# Mutating a minibinder against a Winslowiella iniecta fimbrial protein

The target is a fimbrial-type adhesion domain-containing protein from Winslowiella iniecta: MKKVFTTLGALAALVMAQQAFAADGTVNFTGSIVNAPCNVIIGDLNQTVQLGQVRTAKFTAVGSKSDPQPFSIKLENCDISGTDPLTKVTIQFDGDPVPGPGTGNSTLFGVGLATSAAKNVGVEIADYRTNTRINNGVPSAVFDLAPGQTTLRFISSYVSTAAAVIPGTGNATAQFSLVYQ

The starting design is a minibinder of 92 residues: GDFDGPGPFTARLARRGDRVDVVLRNEHGIEIAIRNVLSNEKTRTFWFDYYKLDADGEEEDPKPKHAILTLDTPEQYRVFAAMVEAAERANQ

Structure prediction before any mutation:
Amino acid sequence: MKKVFTTLGALAALVMAQQAFAADGTVNFTGSIVNAPCNVIIGDLNQTVQLGQVRTAKFTAVGSKSDPQPFSIKLENCDISGTDPLTKVTIQFDGDPVPGPGTGNSTLFGVGLATSAAKNVGVEIADYRTNTRINNGVPSAVFDLAPGQTTLRFISSYVSTAAAVIPGTGNATAQFSLVYQ
Amino acid sequence: GDFDGPGPFTARLARRGDRVDVVLRNEHGIEIAIRNVLSNEKTRTFWFDYYKLDADGEEEDPKPKHAILTLDTPEQYRVFAAMVEAAERANQ
């Protein structure tokens, strides 16, 4: 009698396990999918750019910048052959802005509100080719794709947003988006 | 290449050999397994490599293609992102 219940219990557990996998099933989505000519190299999907600590000696006026630090995003496996290929790309960086009403604050990336964080400073991302700011939330100028590999090059710096910069950590985070054309 | 375009699609987590993949299925019954996902919440957009699957669930070409998915709502973004994260954790 107990052996029969144990066998039935084991079969019921196996059936429940199989149904649990089926219950992790299908989710419905709406949107658009387009093919892309390239992919971002795996190492650049989540990269960290080291700018160092915010120090006040660099910031002599509103809009003063720390020394620039170059960085890049590498695209690989670029296929621009075929009919009507996509041969250009723009990039957009999105993150929390520098808080407050200043006219430039929304174009910069905030360094957070932790007690140890620097104050009255944001992070700039600029196009390496022109040293022109790529505003937070705004597409860059166009880059031409090359077959195989394409490197998008940038500069990052701290920028003061008020007269008195308070030293501290300068950790900003941004996500990026690529639009091919 | 018939997976691109506007329209509804479904997604599921599927065990495929030693991996867990997110598999998308469009209105035409075409299925793709996706990998190496980049995302941006503000634009509700994902970039990924994908492999088109045949009727047996096998990859038709060992060389992946690349795609960009933009979802219509922030809630759909969060759900899709969670599915991608679940697959990535299962494969670690």

The site centres on an extended stretch of the target, T26 to A36, which pairs with the binder's first and sixth strands and neighbouring loops through backbone hydrogen bonds. Hydrophobic binder side chains gather around target F29 and I33, while a more polar patch meets target D94, Q175 and S177. All structures and binding effects here, however plausible, are computed rather than measured.

## G7Q

Carrying G7Q, the binder is predicted to bind about as well as the starting design. This loop position hydrogen-bonds to target G31 through its backbone, which glutamine does too. Binder H66 gains a hydrogen bond to target N39, but the starting design remains the running best.

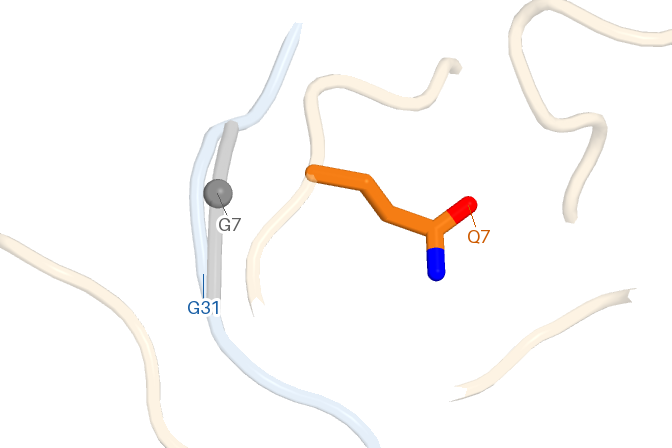
G7Q beside target G31, with the old side chain gray, the new one orange and target residues blue. In every panel, a dashed line is a polar contact in that particular model; the text goes by what most predictions agree on, which may be fewer bonds.

## T10V+N40Q+D72Q

T10V+N40Q+D72Q makes predicted binding far worse. Beforehand, binder T10 rests on target T26, N40 hydrogen-bonds to target D94 and S177, and D72 to target T30. The longer glutamines may overshoot these polar partners, but the candidate cannot be placed reliably, so its contacts are unknown.

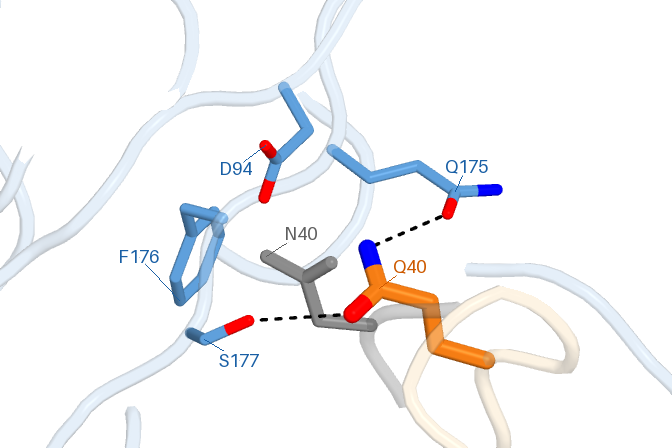
N40Q with target D94, Q175, F176 and S177.

## L24M+Y50D

L24M+Y50D is computed to enhance affinity and becomes the running best. In the second strand, L24 only grazes target I33, whereas the longer, flexible methionine packs against it. Y50D gives up a hydrogen bond to target N35. Binder F9 shifts from target F29 to G31 and S32, and binder K42 trades its salt bridge with target D94 for a hydrogen bond to the target G95 backbone. Better burial of I33 may explain the gain, though neither mutation is tested alone.

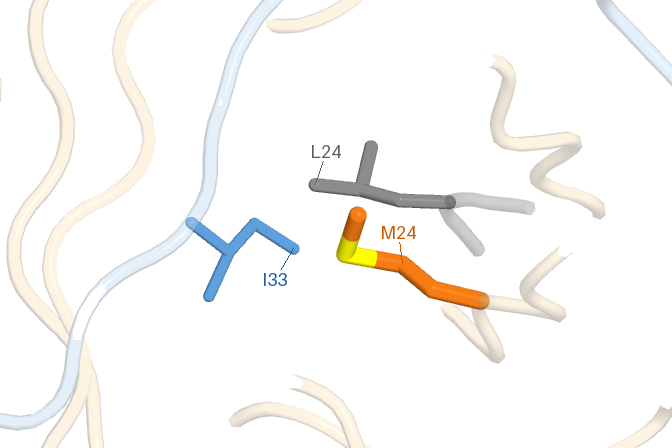
L24M beside target I33.

## N36F+S39K+D72Y

With N36F+S39K+D72Y, the binder is expected to hold the target far more loosely, and no dependable complex emerges. Binder N36 normally lies against target I42, and S39 brushes target Q175 and F176. All three replacements add bulk, and tyrosine removes the carboxylate that bonds to target T30, so crowding or lost polar pairing could be responsible.

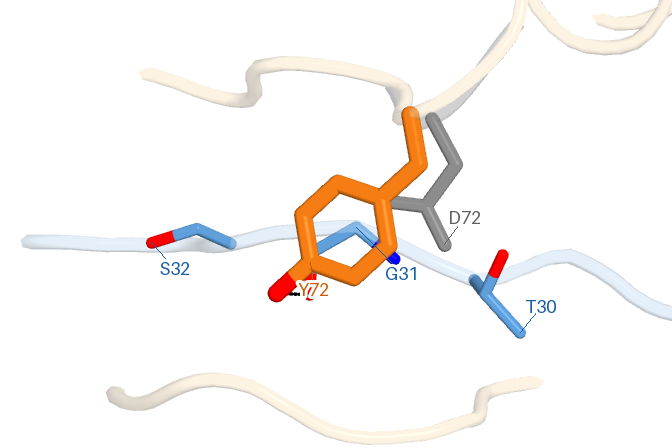
D72Y with target T30, G31 and S32.

## F9I+L71K

The computed verdict on F9I+L71K is strongly detrimental. In the running best, F9 covers target G31 to I33 and L71 leans on target F29. The new arrangement is uncertain, but removing a ring and putting a charge beside a phenylalanine plausibly spoils this hydrophobic packing.

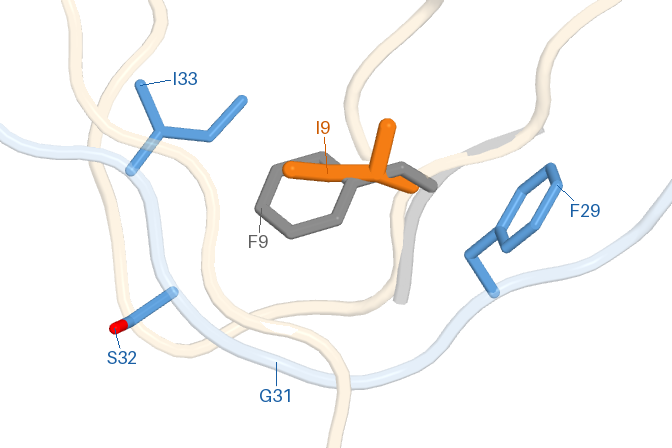
F9I laid onto the earlier pose, with target F29, G31, S32 and I33.

## H66Q+L69Q

Against the running best, H66Q+L69Q is predicted to leave a far poorer binder, with no trustworthy pose. Binder H66 fits against target A36, C38 and N39, hydrogen-bonding to the last, while L69 contacts target I33. Glutamine probably replaces neither the flat ring nor the nonpolar leucine well.

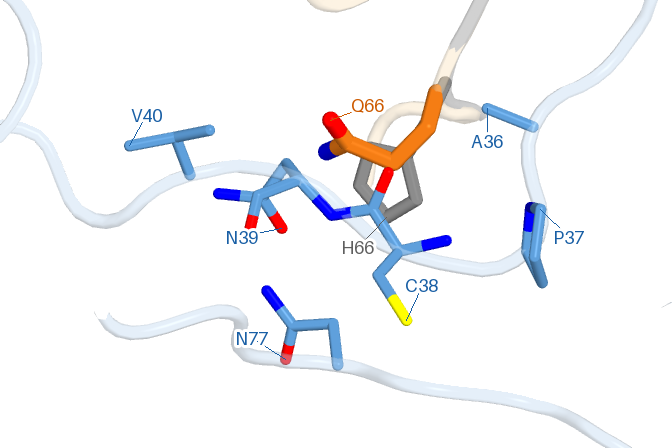
H66Q laid onto the earlier pose, with target A36 to V40 and N77.

## T10S+S39A

Carrying T10S+S39A, the binder is predicted to bind much like the running best, and the pair is not kept. Losing a methyl group reduces packing on target T26 to a light touch, while position 39 is marginal as either serine or alanine. Both side chains appear peripheral.

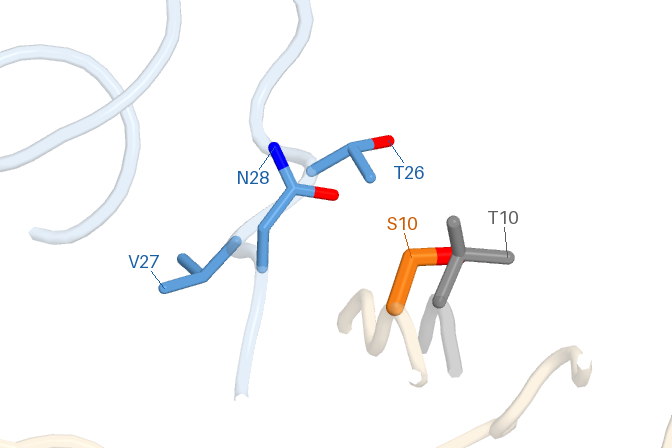
T10S with target T26, V27 and N28.

## A11K+L13W

A11K+L13W makes modelled binding far worse. In the first strand, A11 pairs with target V27 and tucks its methyl against target F29, while L13 meets target F21. A long, charged lysine and a bulky tryptophan may obstruct strand pairing, although the complex is too uncertain to show this.

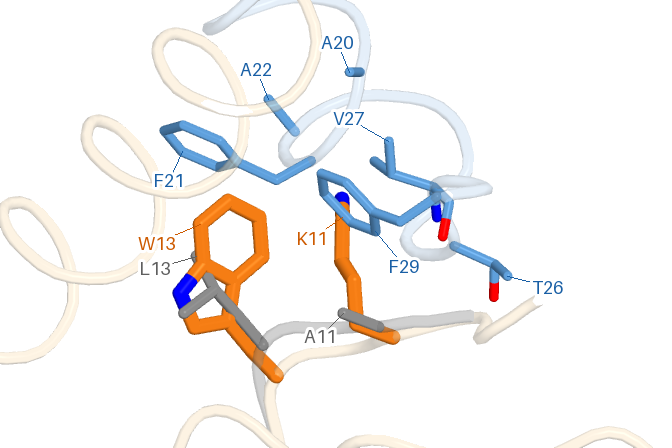
A11K+L13W laid onto the earlier pose, near target F21, V27 and F29.

## T45L+R78D

T45L+R78D classifies as affinity-enhancing in the prediction, and both mutations are carried forward. Neither position touches the target steadily before or after, and binder K42 loses its bond to target G95. The contacts do not explain this gain.

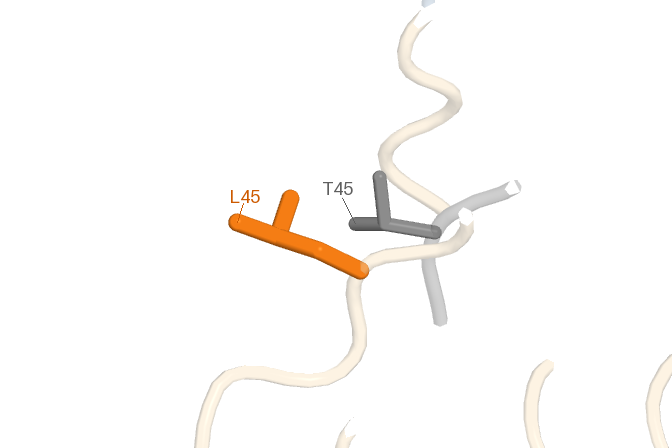
T45L, with no target residue close enough to draw.

## H66L

With H66L alone, predicted binding is far looser and the binder has no reliable placement. Leucine cannot reproduce histidine's side-chain hydrogen bond to target N39 or its flat shape against target A36 and C38. Histidine seems specifically suited here, consistent with the earlier loss involving glutamine.

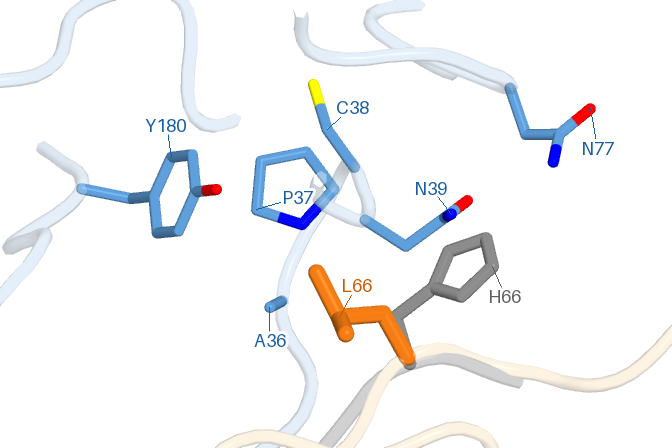
H66L laid onto the earlier pose, with target A36 to N39, N77 and Y180.

## W47S

W47S comes out as beneficial to predicted binding and joins the running best. Tryptophan lies against target S177 and L178 and hydrogen-bonds to the latter's backbone, whereas serine makes no lasting contact. However, binder L45, introduced earlier, now reaches target S177, and binder N40 packs against target D94 and S177. Removing the large ring may let its neighbours settle closer.

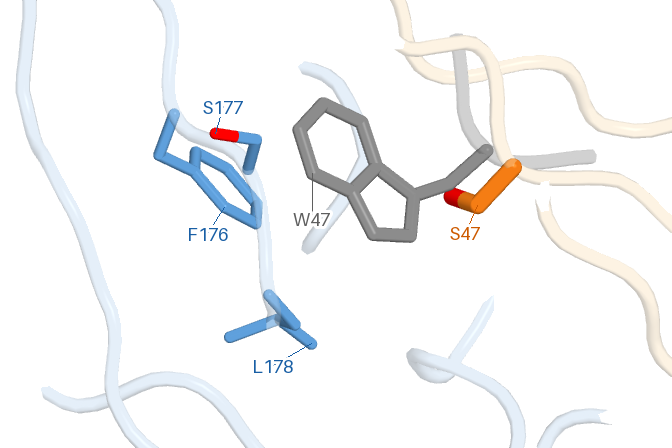
W47S with target F176, S177 and L178.

## G7S+L38M

Against the running best, G7S+L38M is predicted to give a far poorer binder. Serine keeps the backbone bond to target G31, and methionine retains target L45 and F176 while adding target V40. Binder T10 gains target N28, and F9 slips from target G31 and S32 back to F29. That shift might matter, but the contacts do not clearly account for so large a loss.

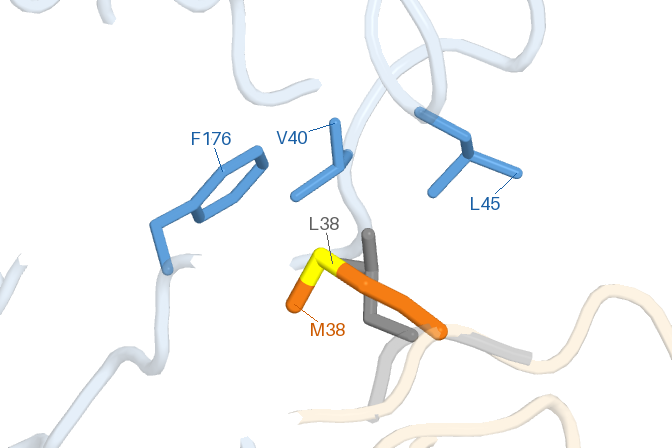
L38M with target V40, L45 and F176.

## R12I+N36Y

Carrying R12I+N36Y, the binder is expected to be far weaker, and its pose is unresolved. Binder R12 only skims target G25 and T26, while N36 sits against target I42. Both candidates with an aromatic at 36 fare badly, suggesting limited room, though each carries other mutations.

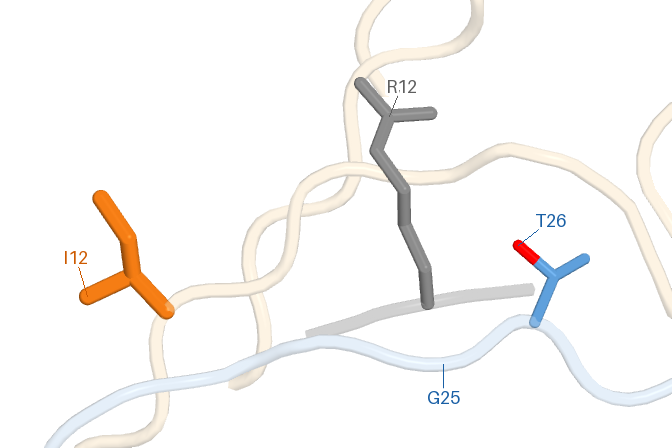
R12I laid onto the earlier pose, with target G25 and T26.

## N40Q+L71Q

N40Q+L71Q makes computed binding far worse, leaving no credible pose. Lengthening N40 may disturb its hydrogen bonds to target D94 and S177, while L71Q puts a polar amide where leucine meets target F29. Both positions figure in earlier losses, but neither is isolated.

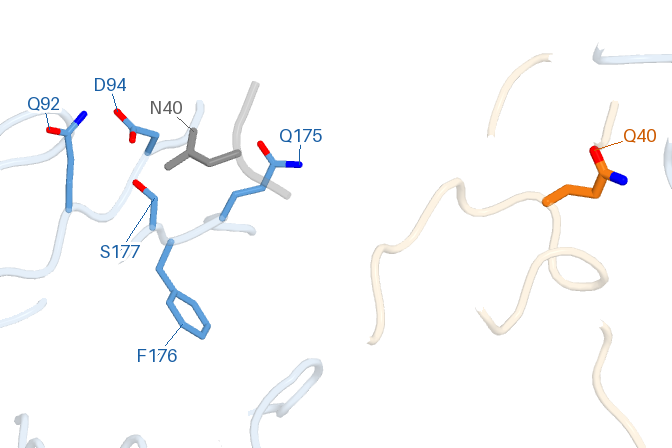
N40Q laid onto the earlier pose, with target Q92, D94 and Q175 to S177.

## A11S+L38V+F80L

A11S+L38V+F80L is predicted to reduce affinity. Binder positions 11 and 80 still touch target F29, and valine still reaches target L45 and F176. Binder T43 gains packing on target S177, but M83 loses target F29. A looser, more polar enclosure of that ring is a reasonable explanation.

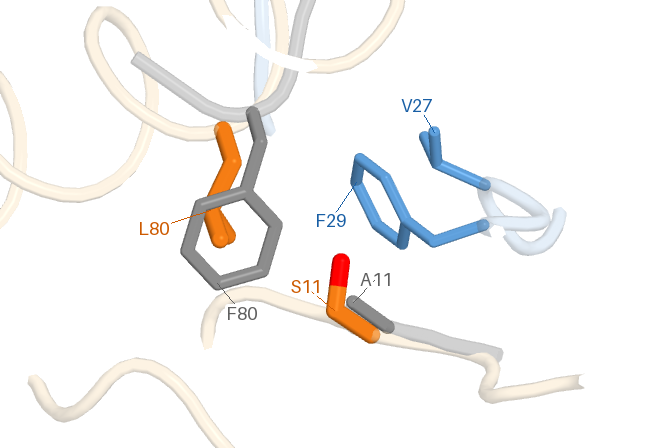
A11S+F80L with target V27 and F29.

## D4A+F9Y+S39A

With D4A+F9Y+S39A, the binder is modelled to bind more tightly, and all three are kept. Tyrosine preserves phenylalanine's packing and adds a hydrogen bond to the backbone of target I33. Binder position 4 moves from target V34 and N35 to the hydrophobic pair I33 and V34, while position 39 stays marginal. The new hydrogen bond is an attractive explanation, but the credit cannot be separated.

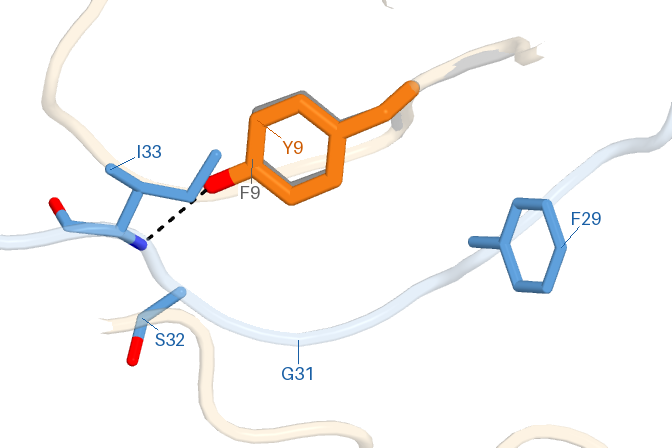
F9Y with target F29, G31, S32 and I33.

## The resulting design and what the target favors

The best design overall carries D4A+F9Y+L24M+S39A+T45L+W47S+Y50D+R78D. It has a confidently modelled interface and is predicted to bind far better than the start.

Its sequence is: GDFAGPGPYTARLARRGDRVDVVMRNEHGIEIAIRNVLANEKTRLFSFDDYKLDADGEEEDPKPKHAILTLDTPEQYDVFAAMVEAAERANQ

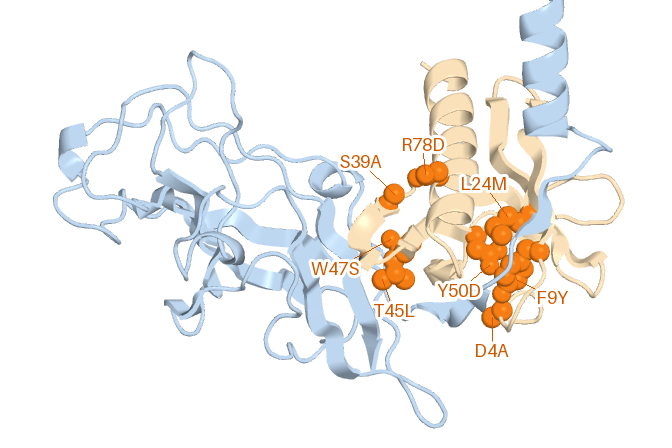
The final complex, with the target pale blue, the binder pale orange and side chains that differ from the start as orange spheres.

The predictions favor a binder that pairs its backbone with target V27 to A36 and shelters the hydrophobic side chains there. Target F29 is enclosed by a small A11 and nonpolar L71, V79, F80 and M83. Target I33 is covered by binder F3, M24, L69 and an aromatic at 9, where tyrosine also offers a hydrogen bond.

Farther out, they favor histidine at 66 beside target N39, the requirement most clearly isolated. Less certainly, they favor leucine at 38 and the short polar side chains of binder N36, N40 and D72. At 47, serine is preferred to tryptophan despite touching less. The changes to avoid appear to be charge or polarity at 11 and 71, added bulk at 36, 40 or 72, and loss of the histidine at 66.